# Designing an antibody Fv against a phage tail assembly protein

The starting design was an antibody Fv resting against a largely helical surface of a phage tail assembly protein from Arcobacteraceae, possibly a single domain of it. All structures and outcomes here were computed, and none was tested by experiment.

Target: MNSKNKKTVAYLGDQKLELSTPLKIGGKDITEIVIKEPKVKDLKAVSHIKDDLEQTITLIANKSGFTIDEVEDFPTHIYMKLQELVKPFLS

Starting design: VH: QVQLQQSGAELVRPGTSVKVSCKASGYSITDGLMQWIKQRPGQGLEWIGVIFPDLDLTDYNANFKGKATLTADKSSSIVYMQLSSLTSDDSAVYFCAREVYLGSVISFYWGQGTTLTVSS VL: DVVMTQTPLSLPVSLGDQASISCSSSQSIKEFLNFNSLHWYLQKPGQSPKLLIYKISKRASGVPDRFSGSGSGTYFTLKISRVEAEDLGVYFCSQTDLMSWTFGGGTKLEIK

Structure prediction before any mutation:
């Protein structure tokens, strides 16, 4: 087997954010948020949204299983960590 | 108040290693990415690499693979950059930096820089 | 690898002049999710770079409206409508591309 130049692409899989203080959402205490790895169709589904924040919130909602209203109620610091978790998927 | 405080200037001999620190305050380094940048005297800015401590992820500019190693102490909120096999080409100011997004607003935070001088 | 090319390398001006600095990239820059964009910095001697313009055309907090940015695709421009003494220094364009950054070579704005 002769390979001139082989690049290894790591499969990242779903990413988790563990919460030190539970979020209360819909009467449940949430201790972790899981972001599923986006597919091209997930990016396409939000491509029509013009407002940058709305676009990112919608992608996170779609891949975490929370509603948009629920994501909008996340503490800003938690939301910003979720934004950082998305970057490795797209790099 | 987000601040990135870097360790002091270093004067070192060729062939040795050096470790530069960047301490974050006003946030935790587990909150996201931290970038490292090189600037030789009178020259432009060159991206070295990035670390995401919470995910144990690093990525490097090809020119710095094997030269720079990024590590973190999450409990102290400090990122380290080690430079190995030092030569005069490594003499530069080194910056840590971070970007923070909220909607269409992006904020950039830079450390004050650490001057490294490699001389015989 | 993305290459960012700035022109001119040096830009001598008189106070009150209009100044224009260009940055071109070897690959098209398409903004998506705030993760891929172009920014402008000013660096004074002995200081860290200071953000002027982010996301091509948005002024950073405290930046006067005499600074403006524009462009798309592979070609971007920073303009200063009336240069003041505090505007002197080296200007850099920068691309943020997901996890990585790329910089232009710099343009020194200096008095004739």
């Amino acid at each position: 087997m002769n390979s001139k130049n082989k690049k290894t692409v790591a499969y990242l899989g779903d990413q988790k954010l563990e919460l030190s203080t539970p979020l209360k959402i819909g009467g449940k205490d949430i201790t972790e948020i899981v972001i599923k790895e986006p597919k091209v169709k997930d990016l396409k589904a939000v491509s029509h949204i013009k407002d940058d924040l709305e676009q990112t919130i919608t992608l996170i909602a779609n891949k975490s299983g929370f509603t948009i209203d629920e994501v909008e109620d996340f503490p800003t610091h938690i939301y910003m960590k979720l934004q950082e978790l998305v970057k490795p998927f797209l790099s | 108040q987000v601040q990135l405080q870097q360790s002091g200037a270093e004067l070192v001999r060729p062939g040795t290693s050096v470790k530069v620190s960047c301490k974050a305050s006003g946030y935790s380094i587990t909150d996201g990415l931290m970038q490292w940048i090189k600037q030789r005297p009178g020259q432009g800015l060159e991206w070295i690499g990035v670390i995401f401590p919470d995910l144990d992820l690093t990525d490097y500019n090809a020119n710095f693979k094997g030269k720079a190693t990024l590590t973190a102490d999450k409990s102290s909120s400090i990122v380290y950059m080690q430079l190995s096999s030092l030569t005069s080409d490594d003499s530069a100011v080194y910056f840590c930096a971070r970007e923070v997004y909220l909607g269409s607003v992006i904020s950039f935070y830079w450390g004050q820089g650490t001057t490294l001088t490699v001389s015989s | 690898d993305v290459v960012m090319t700035q022109t001119p390398l040096s830009l001598p001006v008189s106070l009150g002049d209009q100044a224009s600095i260009s940055c071109s990239s070897s690959q098209s820059i398409k903004e998506f999710l705030n993760f891929n964009s172009l920014h402008w910095y000013l660096q004074k001697p002995g200081q860290s770079p200071k953000l002027l313009i982010y996301k091509i055309s948005k002024r950073a907090s405290g930046v006067p409206d005499r600074f403006s940015g524009s462009g798309s695709g592979t070609y971007f421009t920073l303009k200063i409508s009336r240069v003041e003494a505090e505007d002197l220094g080296v200007y850099f364009c920068s691309q943020t591309d997901l996890m990585s950054w790329t910089f232009g070579g710099g343009t020194k704005l200096e008095i004739k």

Numbering runs sequentially along each chain. Binder residues are marked HC (heavy chain) or LC (light chain); unmarked residues belong to the target.

The HC loops lay along the target from T76 to P88, with salt bridges from HC D31 to K81 and HC E99 to K87. The LC covered L43, the stretch from D52 to L59, and the target's C-terminal end, with LC K55 pairing with D52. Each variant was compared with the template, the best design so far, and replaced it only by improving on it.

## 1. HC L102D

HC L102, in CDR-H3, rested against target T76. With aspartate there, the modelled interface deteriorated, and no reliable pose emerged. A charge was probably a poor substitute for leucine's nonpolar contact.

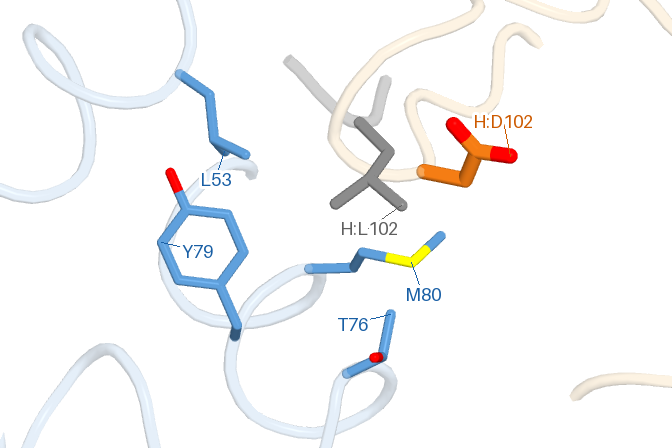
HC L102D overlaid on the template's pose near T76, Y79 and M80, with the old side chain gray, the new one orange and target residues blue. Throughout, dashed lines are the polar contacts of just the one model drawn; the text follows the consensus of the predictions, so the two can differ.

## 2. HC Y101F

HC Y101 leaned on target K87 and made a backbone hydrogen bond to Q83. Removing its hydroxyl caused the modelled interface to deteriorate and left the pose uncertain. The contacts did not explain this, since phenylalanine keeps both ring and backbone.

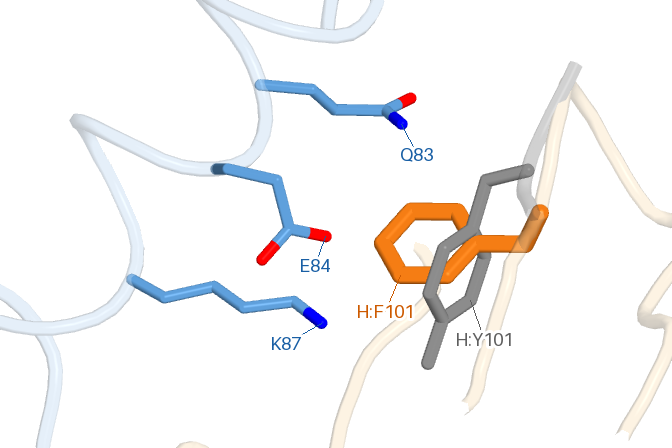
HC Y101F beside target Q83, E84 and K87.

## 3. HC G103M/S104T

In CDR-H3, HC G103 grazed target L53 and Q83, while HC S104 brushed D52. The modelled interface deteriorated. The binder could not be placed confidently, and neither mutation could be blamed individually.

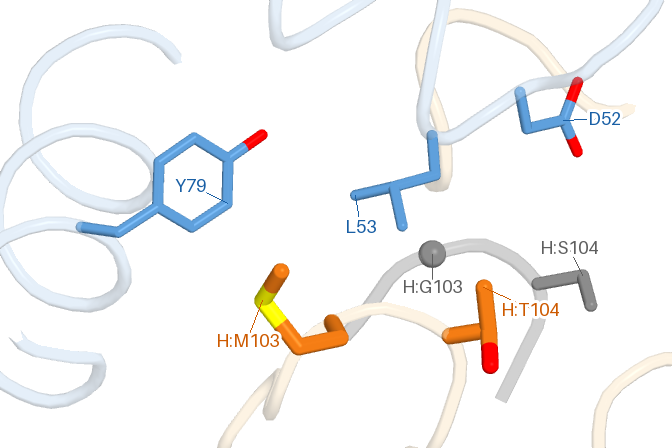
HC G103M/S104T near target D52, L53 and Y79.

## 4. HC L33F

HC L33, in CDR-H1, contacted target K87 and made a backbone hydrogen bond to E84. With phenylalanine, the modelled interface held steady, so the template stayed. The ring touched K87 and P88, and LC L33 reached L90, but the E84 bond disappeared. Gains and loss may have cancelled.

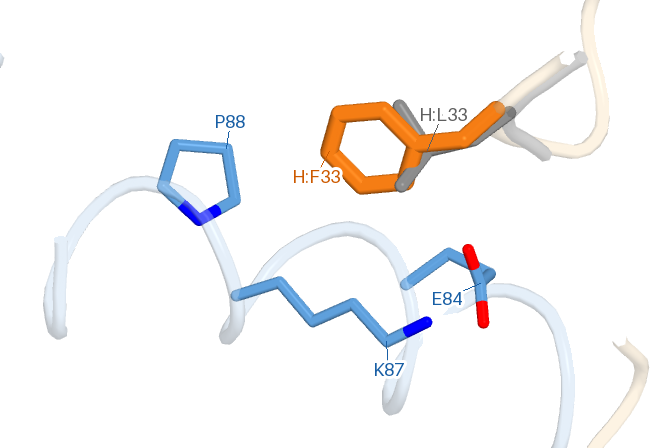
HC L33F among target E84, K87 and P88.

## 5. HC G32N

HC G32, also in CDR-H1, made only glancing contact with target E84. The modelled interface deteriorated on changing it to asparagine, with no dependable pose. The loop may have needed glycine's small size or backbone freedom.

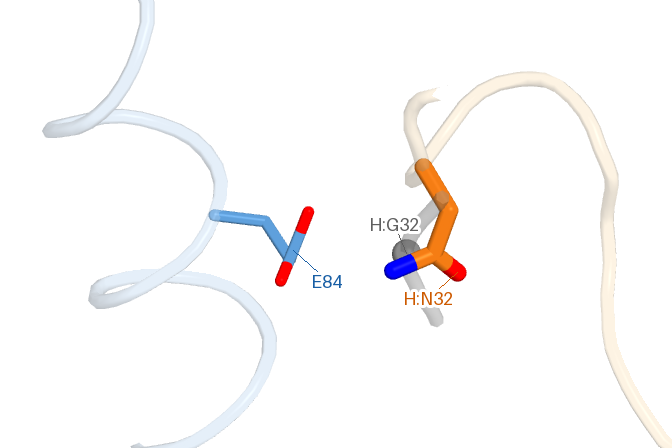
HC G32N next to target E84.

## 6. HC L55I

HC L55, in CDR-H2, lay against target L85. Isoleucine improved the modelled interface, and this variant became the template.

The side chain now met P88, and HC Y101 settled against Q83. Target K81 traded its salt bridge with HC D31 for one with HC D54, plus a backbone hydrogen bond with HC T30, while LC M99 lost contact with S91. Branching nearer the backbone probably reseated the loops while keeping this position nonpolar.

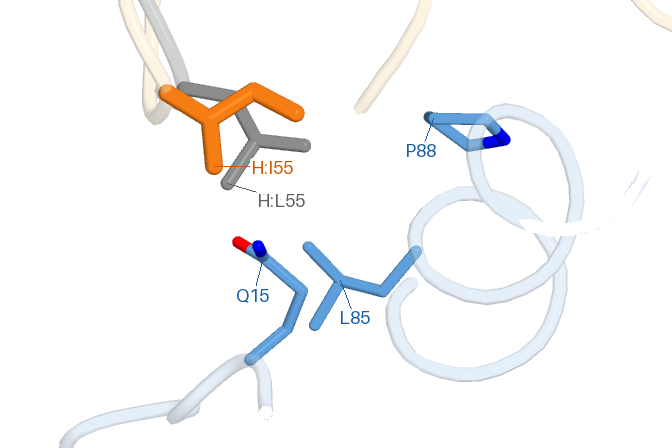
HC L55I with target Q15, L85 and P88.

## 7. HC D59G

HC D59, in CDR-H2, just reached target K6. Without its side chain, the modelled interface deteriorated and the pose became unreliable. So faint a contact explained little, though charge attraction or loop stiffness may have been lost.

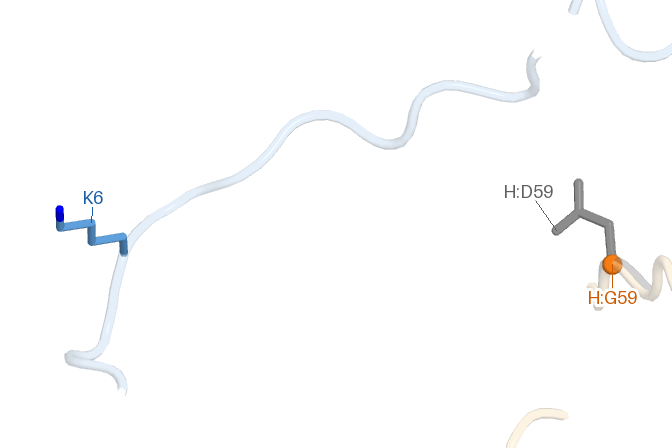
HC D59G near target K6.

## 8. LC L98S

LC L98, in CDR-L3, sat against target L90. The modelled interface improved with serine, which was carried forward.

LC S98 hydrogen-bonded to the backbone of K87 and S91 while touching K87 and L90. LC F32 gained contact with V46, LC L33 reached L90, and K81 returned from HC T30 and HC D54 to HC D31. Helix ends expose unpaired backbone groups, which probably made a small hydroxyl more useful here than leucine.

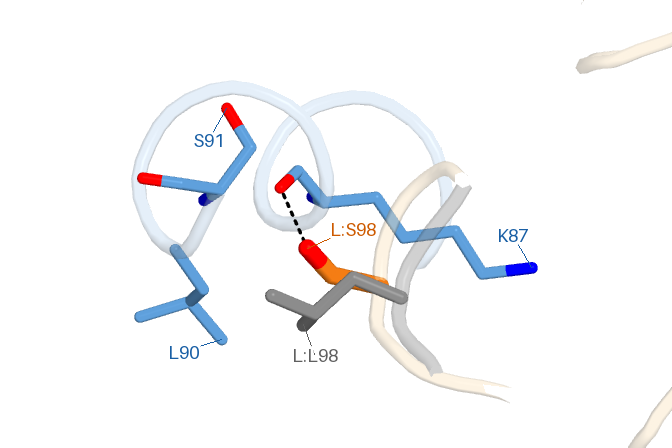
LC L98S beside target K87, L90 and S91.

## 9. HC Y101Q and LC M99F

HC Y101 contacted target Q83 and K87, with its backbone bond to Q83. LC M99, in CDR-L3, touched K87, P88 and S91. The modelled interface deteriorated sharply, leaving no trustworthy pose. Both residues flanked K87, so either the added polarity or the rigid ring could have disturbed that region.

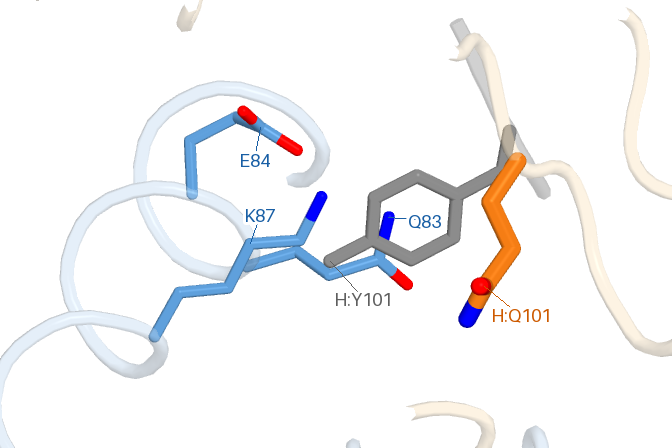
HC Y101Q with target Q83, E84 and K87.

## 10. LC L33H/N34E

In CDR-L1, LC L33 nestled against target Q55, T56, L59 and L90, with a backbone hydrogen bond to Q55. LC N34 touched D52. Together, the mutations made the modelled interface deteriorate.

Histidine kept only L90. Glutamate hydrogen-bonded to T56 but brought negative charge close to D52. LC F32 picked up a backbone bond to Q55, while CDR-H3 lost its hold on Q83 and Y79. Poorer packing and repulsion were both plausible causes.

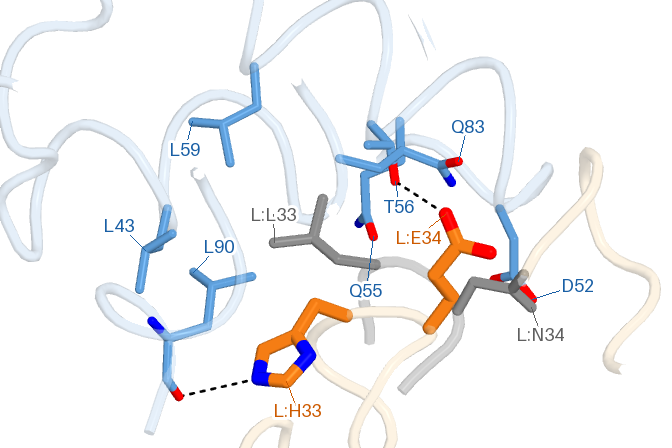
LC L33H/N34E among target D52, Q55, T56, L59 and L90.

## 11. HC F52G

The ring of HC F52, in CDR-H2, covered target E84 and L85. A large deterioration of the modelled interface followed its removal, and no convincing pose was found. Glycine presumably left a gap against the helix and loosened the loop.

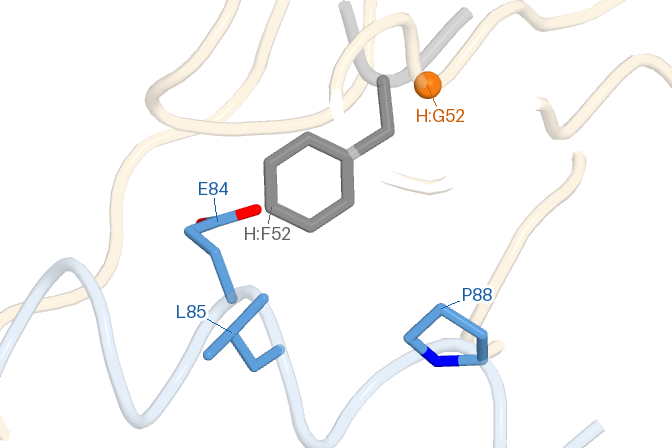
HC F52G facing target E84, L85 and P88.

## 12. LC A60Q

LC A60, in CDR-L2, had no consistent contact with the target. The modelled interface was essentially unchanged, and the mutation was not kept. Glutamine made no lasting contact either, apparently being too far away.

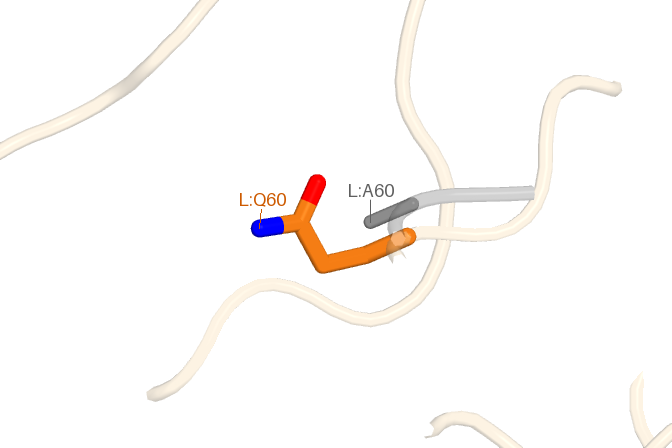
LC A60Q, with no target residue close enough to draw.

## 13. HC G32R

Arginine replaced HC G32, which skimmed target E84. The modelled interface deteriorated. The new side chain lay against E84 but formed no salt bridge. Together with the asparagine result, this suggested that the loop preferred glycine even over a complementary charge.

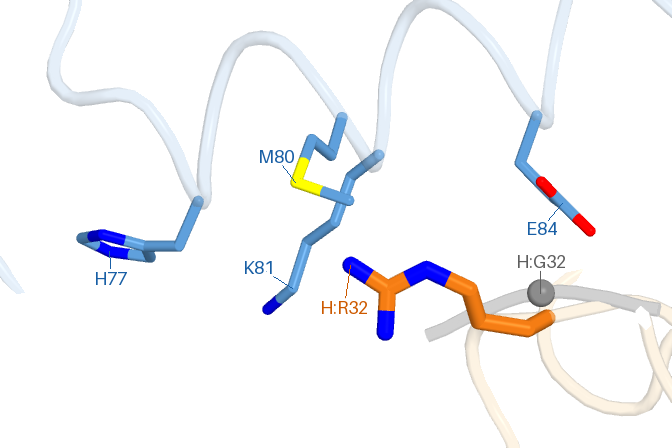
HC G32R near target H77, M80, K81 and E84.

## 14. LC L33S

This mutation changed LC L33 alone, at its site against target Q55, T56, L59 and L90. The modelled interface deteriorated greatly.

The pose shifted, leaving serine only brushing L90 and S91. HC L33 lost its E84 hydrogen bond and K87 contact, and K81 switched from HC D31 to HC D54. A new bond from LC N34 to Q55 did not compensate. Leucine had probably anchored the whole Fv.

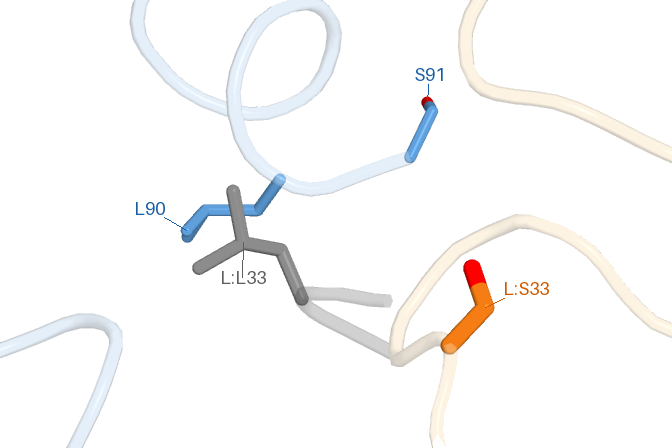
LC L33S near target L90 and S91, with the old binder overlaid on the new pose.

## 15. LC L33V

Valine was next to replace LC L33 among target Q55, T56, L59 and L90. Here the modelled interface deteriorated steeply. Valine kept the backbone bond and most contacts, losing only the packing against Q55. That hardly explained so large a drop, although a shorter side chain may have filled the site less snugly.

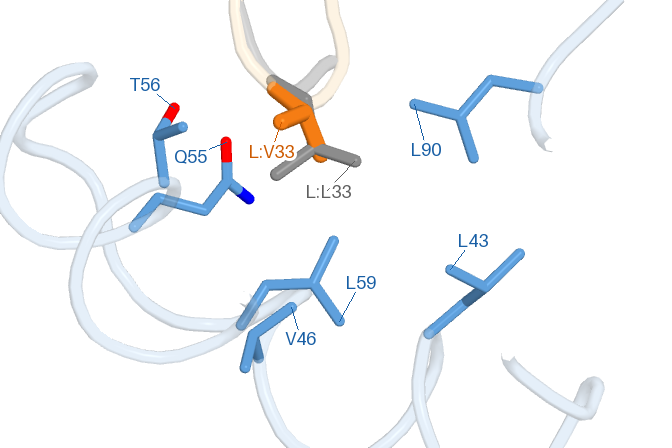
LC L33V with target Q55, T56, L59 and L90.

## 16. HC D31Y/L33I

HC D31 formed a salt bridge with target K81, while HC L33 touched K87 and bonded through the backbone to E84. The modelled interface deteriorated severely, and the pose could not be established. Tyrosine cannot supply the charge pair, and isoleucine may have altered the loop, but their effects were not separated.

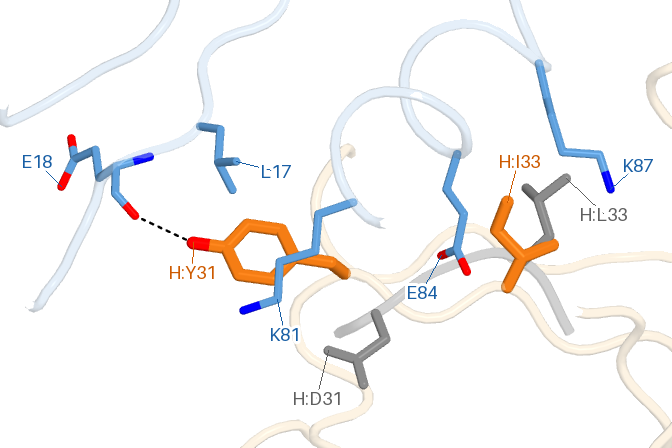
HC D31Y/L33I near target K81, E84 and K87.

## 17. HC Y101I and LC N34S

HC Y101 lay against target Q83 and K87, bonding through the backbone to Q83, and LC N34 touched D52. This pair improved the modelled interface and entered the template.

Isoleucine kept both interactions with Q83 but released K87. Serine hydrogen-bonded to D52, a natural pairing of hydroxyl and carboxylate. HC L102 regained T76, while LC L33 lost L90. The new bond may have helped, though neither mutation was tested alone.

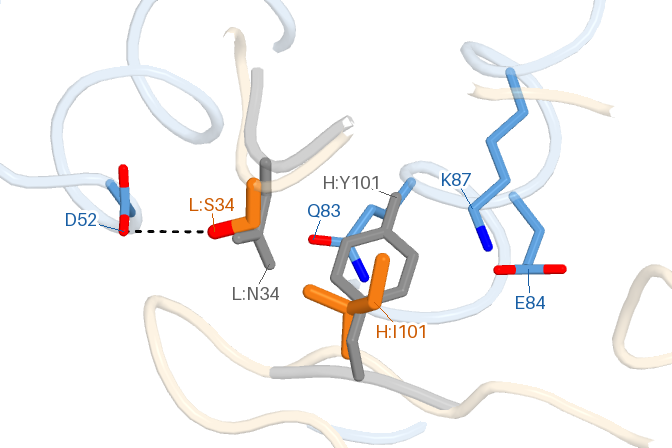
HC Y101I and LC N34S with target D52, Q83, E84 and K87.

## 18. HC G103L/S104K

HC G103 lightly touched target D52 and L53, and HC S104 rested on D52. The modelled interface stayed about level, so the template stood.

Both new side chains contacted L53, and lysine formed a salt bridge with D51. HC F52 reached P88, and HC L102 traded Y79 for M80. However, LC S98 lost its bond to S91, and LC E31 approached the like-charged D52, perhaps offsetting the gains.

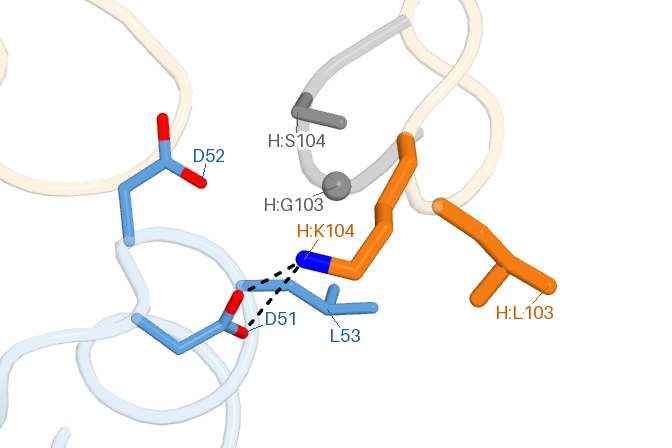
HC G103L/S104K beside target D51, D52 and L53.

## What the predictions favored

The best design was variant 17, carrying HC L55I/Y101I and LC N34S/L98S. Its modelled interface was greatly improved over the start, although the prediction was only moderately confident.

Final design: VH: QVQLQQSGAELVRPGTSVKVSCKASGYSITDGLMQWIKQRPGQGLEWIGVIFPDIDLTDYNANFKGKATLTADKSSSIVYMQLSSLTSDDSAVYFCAREVILGSVISFYWGQGTTLTVSS VL: DVVMTQTPLSLPVSLGDQASISCSSSQSIKEFLSFNSLHWYLQKPGQSPKLLIYKISKRASGVPDRFSGSGSGTYFTLKISRVEAEDLGVYFCSQTDSMSWTFGGGTKLEIK

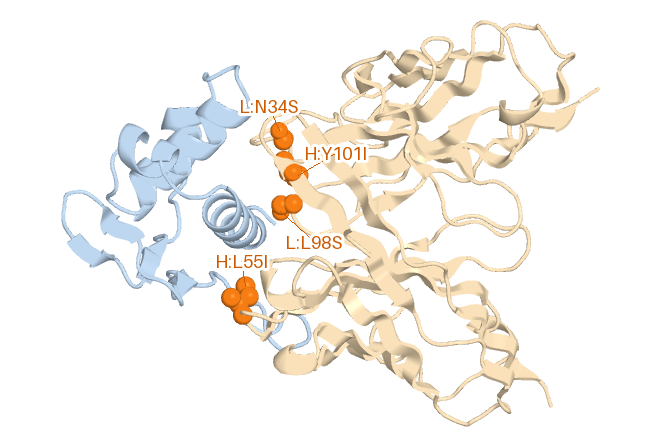
The final complex, with the target pale blue, the binder pale orange and side chains differing from the start as orange spheres.

The predictions favored well-fitted nonpolar side chains against the target's helices: leucine at LC 33 against Q55, T56 and L59, phenylalanine at HC 52 over E84 and L85, and leucine at HC 102 against T76 and Y79. Isoleucine suited HC 55, though it kept no steady final contact, and HC 101 when accompanied by LC S34.

Small hydroxyls suited the polar sites, with LC S98 bonding to the backbone of K87 and S91, and LC S34 to D52. Opposite charges were retained throughout the final interface: HC D31 with K81, HC E99 with K87, and LC K55 with D52.

The predictions argued against shrinking LC L33 or HC F52, replacing HC G32, stripping HC D59, or putting an acid at HC 102. Less certainly, they also disfavored negative charge beside target D52.